The starting design, an 82-residue minibinder, laid its three-stranded sheet against helices and loops of ArsD, a bacterial arsenite metallochaperone.

Target sequence: MATVEIYDPAMCCSTGVCGPSVDPALAQFSADVDWLGTAGVEVHRFGLSSEPGKFVENTEVGALLKDKGEEALPAVFVDGALRTTGRYPTRLELAEWTGAETERPGLPAAEQAESGGGCCAPGEC

Starting binder sequence: SPEMLRLKMRIKEEVKREILRVAKLKEIDIFSFRDEEGDIRLLIYLKEDSEKLYRDIRRIERKYVRKYPELKSFEPAVKPPQ

A model of the two together, with the target as the first chain:
């Protein structure tokens, strides 16, 4: 099972609502993180403002901050390997690195093709 | 702003110099950043955690927080042993 570690910048609003503005990229990435969780990938997000000690614990993050400053963030690691800095990866990139499938087995669409018994036919209420 | 960036760097360099002098260290890594509330904080990378070093850092913290209204706190941390 893959592990993803995300080191967010200090000014990041992980809920997607930062006062009067919404950042679509943050909202999309939040959805991608949720998707990784449903795919069985272990995901840890660390904010610089809320968990500054995590940025010390990872010495590679410390080196990035020393070299690039805050522009190094966000920094994303997969299985301990740095994959991106200064941007959030795409869902396709995350799938490639973690082995998570963008269309999981058991998607409701595939099971929705069984229309013969309605919602109660196979797993009767 | 350019002014805030210069202030962050000034605070970082002054604090670094003082820590090196007081604690008699040859080097220390410090990263300055602004938190969600816009206040400056210093992330301080310690190679070891000693009671004397921590006391020195807290004393220096009190001095610089008084000197710079924009400075909120020091965040010293030691990486875990391997």
């Amino acid at each position: 099972m893959a592990t993803v570690e995300i080191y967010d910048p200090a000014m990041c609003c992980s809920t997607g609502v930062c006062g009067p503005s919404v950042d679509p990229a943050l909202a999309q990435f939040s959805a991608d993180v949720d998707w990784l969780g449903t795919a069985g990938v272990e995901v840890h997000r660390f904010g610089l403002s809320s968990e500054p000690g995590k940025f010390v614990e990872n010495t590679e993050v410390g080196a990035l901050l020393k070299d690039k400053g805050e522009e190094a963030l966000p920094a994303v690691f997969v299985d301990g390997a740095l994959r991106t800095t200064g941007r959030y990866p795409t869902r396709l990139e995350l799938a490639e690195w973690t082995g998570a499938e963008t269309e999981r087995p058991g998607l409701p669409a595939a099971e929705q093709a069984e229309s013969g018994g309605g919602c109660c036919a196979p797993g009767e209420c | 702003s350019p002014e805030m960036l210069r202030l962050k760097m000034r605070i970082k360099e002054e604090v670094k110099r003082e820590i090196l002098r007081v604690a008699k260290l040859k080097e220390i890594d410090i990263f300055s950043f602004r938190d969600e509330e816009g206040d400056i904080r210093l992330l301080i990378y310690l190679k070891e955690d000693s009671e004397k070093l921590y006391r020195d850092i807290r004393r220096i913290e009190r001095k610089y927080v008084r000197k710079y209204p924009e400075l909120k706190s020091f965040e010293p941390a030691v990486k875990p042993p391997q």

All structures and binding outcomes described here were computed, not measured.

Binder residues L43, Y45, E75 and A77 covered the target's helical surface around P52 and V56. Alongside, binder F31 met target L65, F33 met target A10 and L48, and E36 and R41 hydrogen-bonded to target S49. Binder K8 and D29 formed salt bridges with target E70 and K66, respectively. Each design was made from, and compared with, the best so far, termed the incumbent.

The first change, A77L, enlarged a strand 3 alanine that rested on target V56. The predicted stability of the complex was essentially unchanged. Leucine also reached target P52, but binder L43 lost that contact, suggesting an even trade. The starting design was retained.

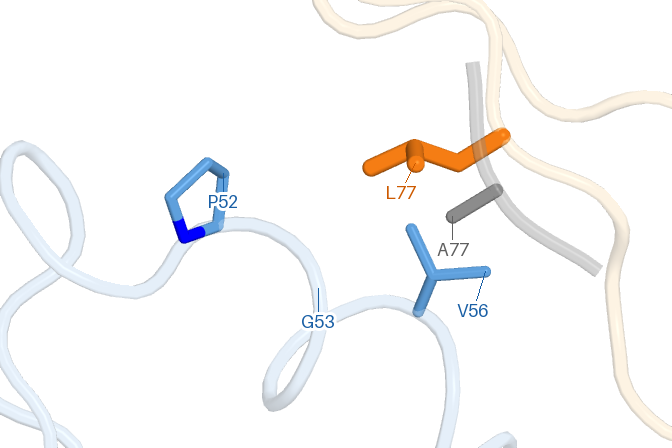
A77L beside target P52, G53 and V56, with the old side chain gray, the new one orange and target residues blue. Dashes in these pictures mark polar contacts in a single prediction; only those that persist from model to model count as bonds in the text.

S32K+R34I+Y45N altered two strand 1 residues that grazed target E70, and the strand 2 tyrosine lying on target V56 and G62. Relative to the incumbent, predicted binding deteriorated sharply. No reliable pose emerged. Losing the aromatic ring was a plausible cause, though it was not tested alone.

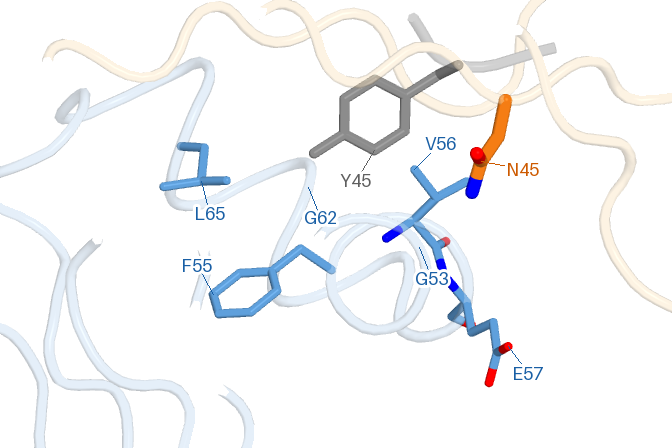
Y45N, overlaid on the earlier pose, with target G53, F55, V56, E57, G62 and L65.

D35S removed a strand 1 charge at the fringe of target A10, M11 and S49. The prediction placed this design below the incumbent. Its position on the target was uncertain, and the aspartate's slight contacts did not explain the loss.

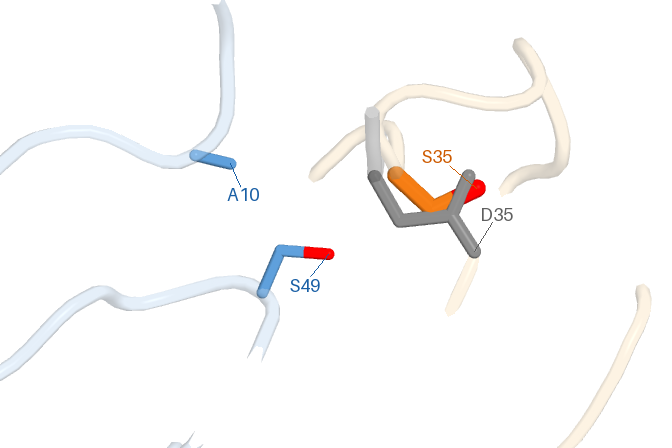
D35S with target A10 and S49.

A77F put an aromatic ring where alanine touched target V56. Carrying it, the binder was predicted to interact far more strongly, and this design became the incumbent. The ring spanned target P52, G53 and V56 while binder L43 kept its contacts. The broader cover probably outweighed the contacts lost from binder F33 to target E70 and from E75 to target P52.

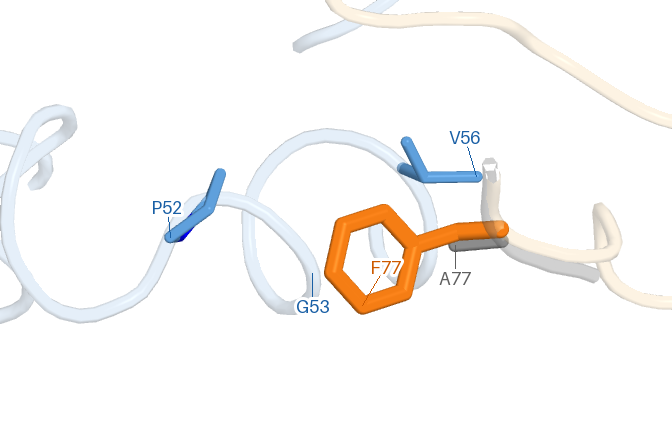
A77F with target P52, G53 and V56.

F33V+L43R replaced the strand 1 ring on target A10 and L48 and the strand 2 leucine on target P52 and V56. Predicted binding worsened greatly, with no dependable pose. Either shrinking the ring or placing a charge against a nonpolar patch could have been responsible.

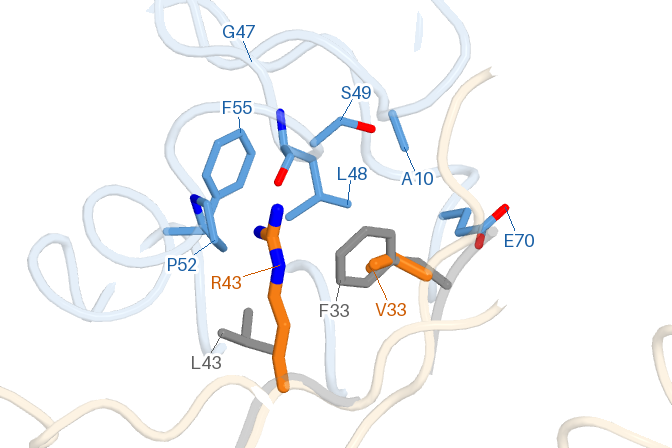
L43R+F33V, overlaid on the earlier pose, with target A10, G47, L48, S49, P52, F55 and E70.

Y45F+F77G removed the hydroxyl from the ring on target V56 and G62, and the whole side chain covering P52, G53 and V56. The pair stabilized the modelled complex and was carried forward. F45 added target F55, whereas G77 only brushed V56. Binder L43 reached target L48, and E75 reached target P52 and G53. A less polar ring and this repacking may together have compensated for the glycine.

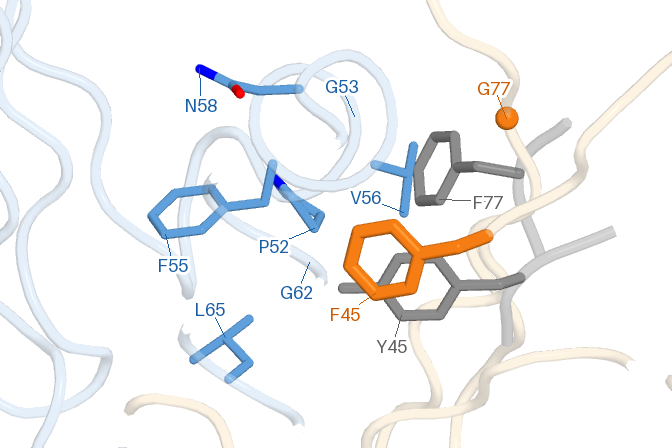
Y45F+F77G with target P52, G53, F55, V56, N58, G62 and L65.

F31V+G77A+K79E changed the strand 1 ring on target L65, G69 and E70, the glycine near target V56, and a loop lysine on target T59. Computed binding improved over the incumbent, which this design replaced. V31 kept L65 and G69, A77 and E79 both touched V56, and E79 formed a salt bridge with target K66. Binder R41 engaged target S49 more fully as E36 withdrew from it. The new charge pair may have helped, but its share was not isolated.

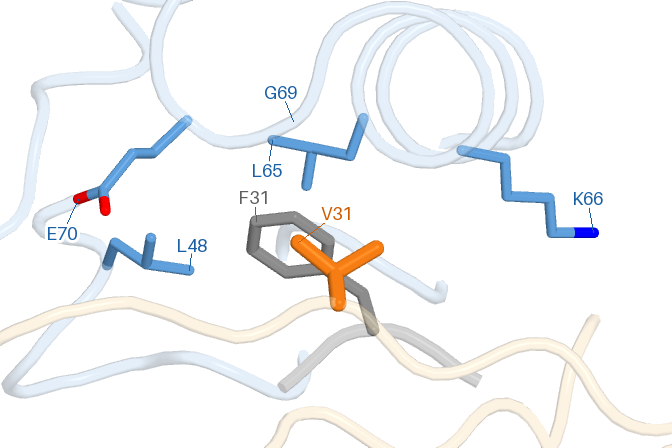
F31V with target L48, L65, K66, G69 and E70.

V31W+L43Y substituted aromatics for the valine on target L65 and G69 and the leucine on target P52 and V56. The calculation ranked the design far below the incumbent and gave no trustworthy pose. Two large rings on neighboring strands may have crowded the interface.

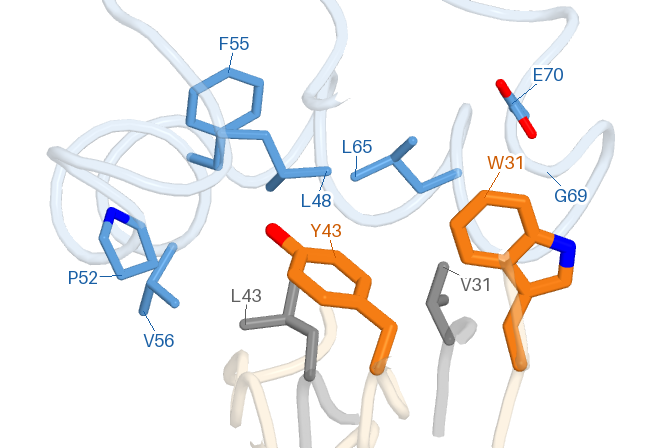
L43Y+V31W with target L48, P52, F55, V56, L65, G69 and E70.

D35L+L43M+E79G changed the aspartate near target S49, the leucine on P52 and V56, and the glutamate paired with K66. With these changes, the expected interaction was much weaker than the incumbent's. The binder could not be placed reliably. Removing the salt bridge, altering the leucine's packing and replacing D35 could each have contributed.

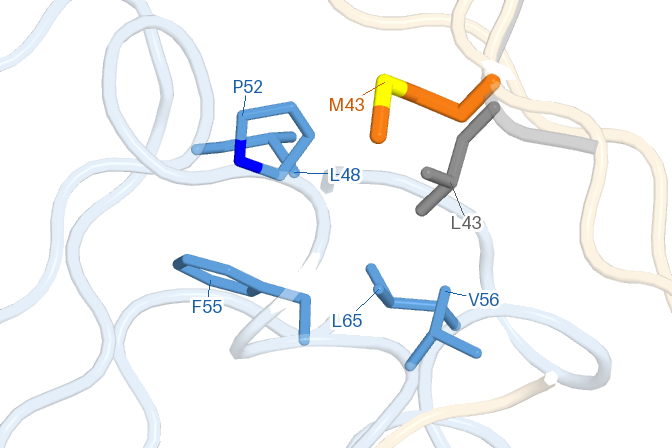
L43M, overlaid on the earlier pose, with target L48, P52, F55, V56 and L65.

F33I exchanged the ring on target A10, L48 and E70 for a branched aliphatic side chain. Modelled binding worsened. Isoleucine kept L48 and E70 but lost A10, suggesting that this site needed reach as well as hydrophobicity.

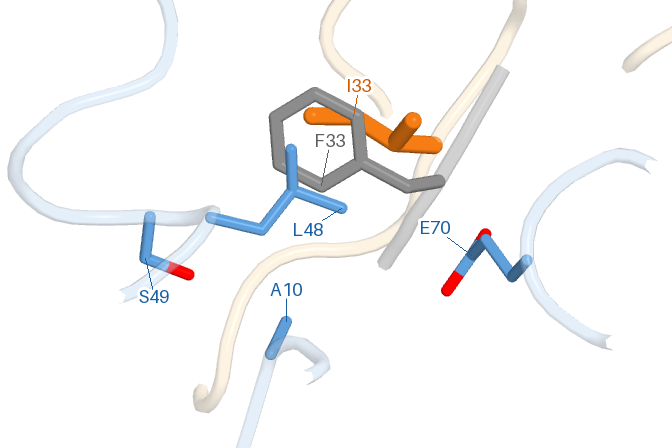
F33I with target A10, L48, S49 and E70.

K8R+F33I+D35H combined that change with replacements of the helix 1 lysine paired with target E70 and the aspartate near target A10 and S49. The combination destabilized the predicted complex. R8 kept the salt bridge, and H35 touched A10 and hydrogen-bonded to S49, but I33 retained only target L48 and binder R41 loosened its hold on S49. Given its effect alone, F33I was the likeliest cause.

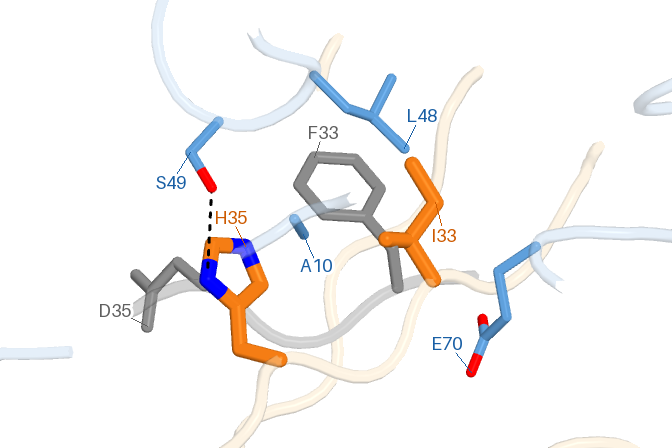
F33I+D35H with target A10, L48, S49 and E70.

L5R+R41K changed a helix 1 leucine without a lasting target contact and the strand 2 arginine hydrogen-bonded to target S49. Relative to the incumbent, predicted binding stayed about the same, and the pair was not adopted. R5 found no partner and K41 only skimmed S49, so the arginine's hydrogen bonds appeared dispensable.

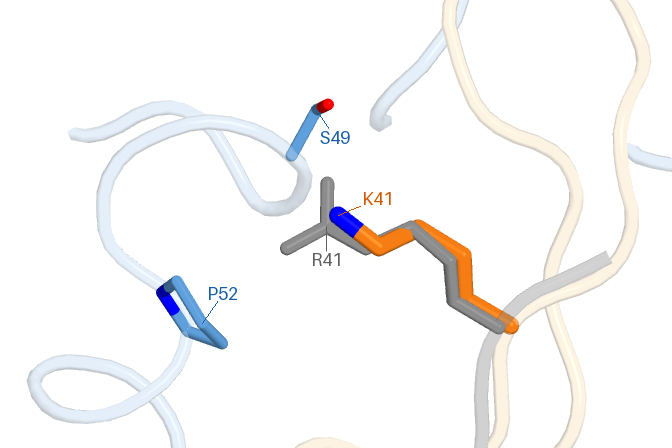
R41K with target S49 and P52.

E3R reversed a helix 1 charge that lay away from the target. The prediction put it roughly level with the incumbent, which was kept. Arginine likewise made no persistent contact, as expected outside the interface.

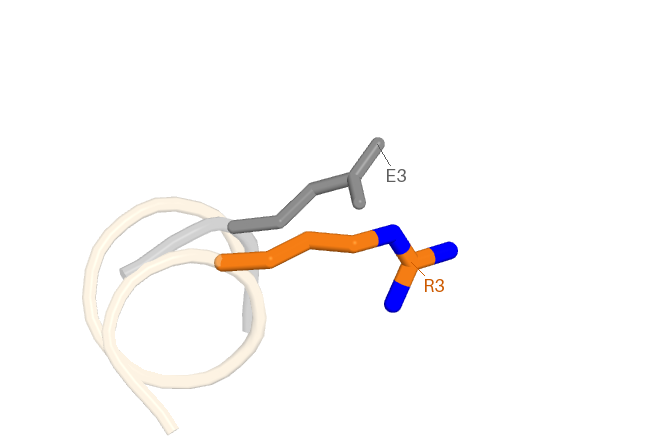
E3R, with no target residue near enough to draw.

F33T+R34K+V78L changed the ring on target A10, L48 and E70, its neighbor at the edge of A10, M11 and E70, and a strand 3 valine grazing target V56. This binder formed a far weaker predicted interaction. T33 lost A10 and binder R41 left target S49, although K34 made a backbone hydrogen bond to E70 and binder E36 gained target C12. As with F33I, the missing ring probably contributed.

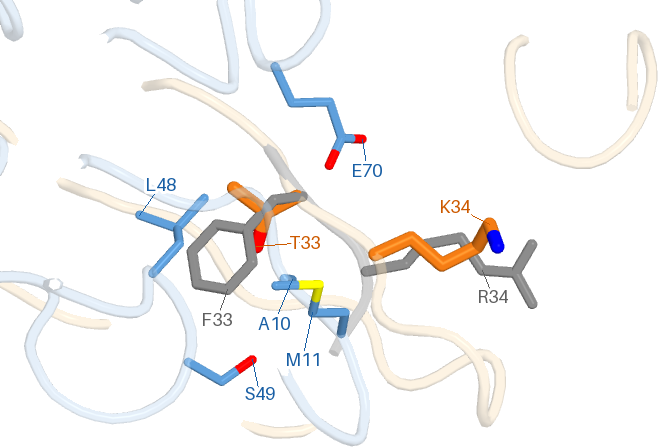
F33T+R34K with target A10, M11, L48, S49 and E70.

R34V+F45E+E75F replaced the same peripheral arginine, the ring then lying on target V56, G62 and K66, and the strand 3 glutamate on target P52. Computed binding worsened greatly. The pose shifted, E45 kept only V56, and binder E79 lost its salt bridge with K66, while F75 added target G53. A carboxylate probably suited the largely nonpolar site of F45 poorly.

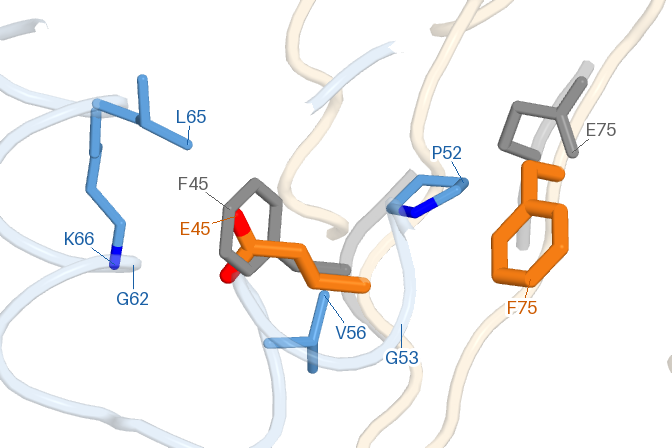
F45E+E75F with target P52, G53, V56, G62, L65 and K66.

K8M+S32P+R58E changed the lysine paired with target E70, a serine grazing that residue, and a helix 2 arginine outside the interface. The modelled complex was about as stable as before, and the incumbent stood. M8 and P32 made only marginal contact with E70, and E58 had no regular partner, suggesting that the salt bridge contributed little.

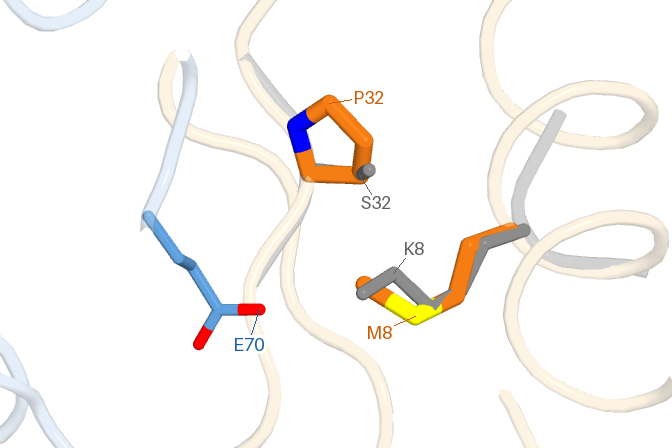
K8M+S32P with target E70.

R34H replaced the arginine bordering target A10, M11 and E70. Predicted binding remained close to that of the incumbent, which was retained. H34 formed a backbone hydrogen bond to E70, apparently with little net benefit.

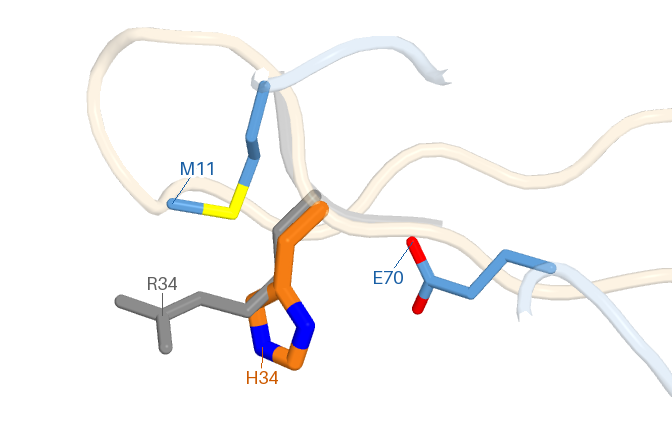
R34H with target M11 and E70.

F33Y+A77L added a hydroxyl to the ring on target A10, L48 and E70 and enlarged the alanine on target V56. The calculation placed the design about level with the incumbent, and it was not adopted. Y33 kept the ring's contacts and added target S49, which binder R41 partly released. L77 again gained target P52 as binder L43 lost it. Both changes seemed to redistribute contacts rather than extend them.

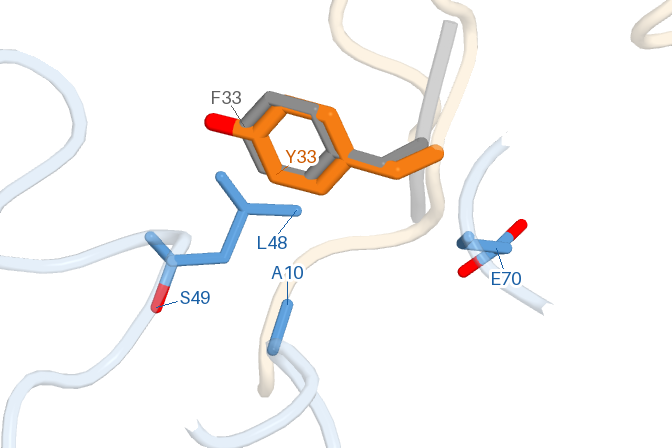
F33Y with target A10, L48, S49 and E70.

The best design overall carried F31V+Y45F+K79E, with position 77 back at alanine. It had a confidently modelled interface and was predicted to bind far better than the start.

Final binder sequence: SPEMLRLKMRIKEEVKREILRVAKLKEIDIVSFRDEEGDIRLLIFLKEDSEKLYRDIRRIERKYVRKYPELKSFEPAVEPPQ

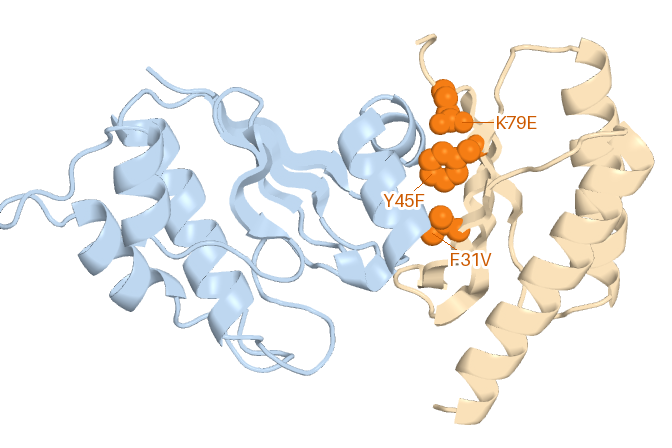
The final complex, with the target pale blue, the binder pale orange and side chains that differ from the start as orange spheres.

Overall, the predictions favored a nonpolar sheet face over target L48, P52, V56 and L65. On the binder, this meant phenylalanine or tyrosine at 33 to reach target A10, leucine at 43 and phenylalanine at 45, with valine sufficient at 31. Phenylalanine at 77 gave a large predicted gain in the starting background, although the best design used alanine. At the rim, binder D29 and E79 complemented target K66, and D35 was best left in place, whereas K8, R34 and R41 tolerated some substitution. The predictions disfavored smaller, nonaromatic residues at 33 and designs with asparagine or glutamate at 45, tryptophan at 31, or arginine, tyrosine or methionine at 43. The preferences at 31, 43, 45 and 79 were less certain, because those positions were only changed alongside others.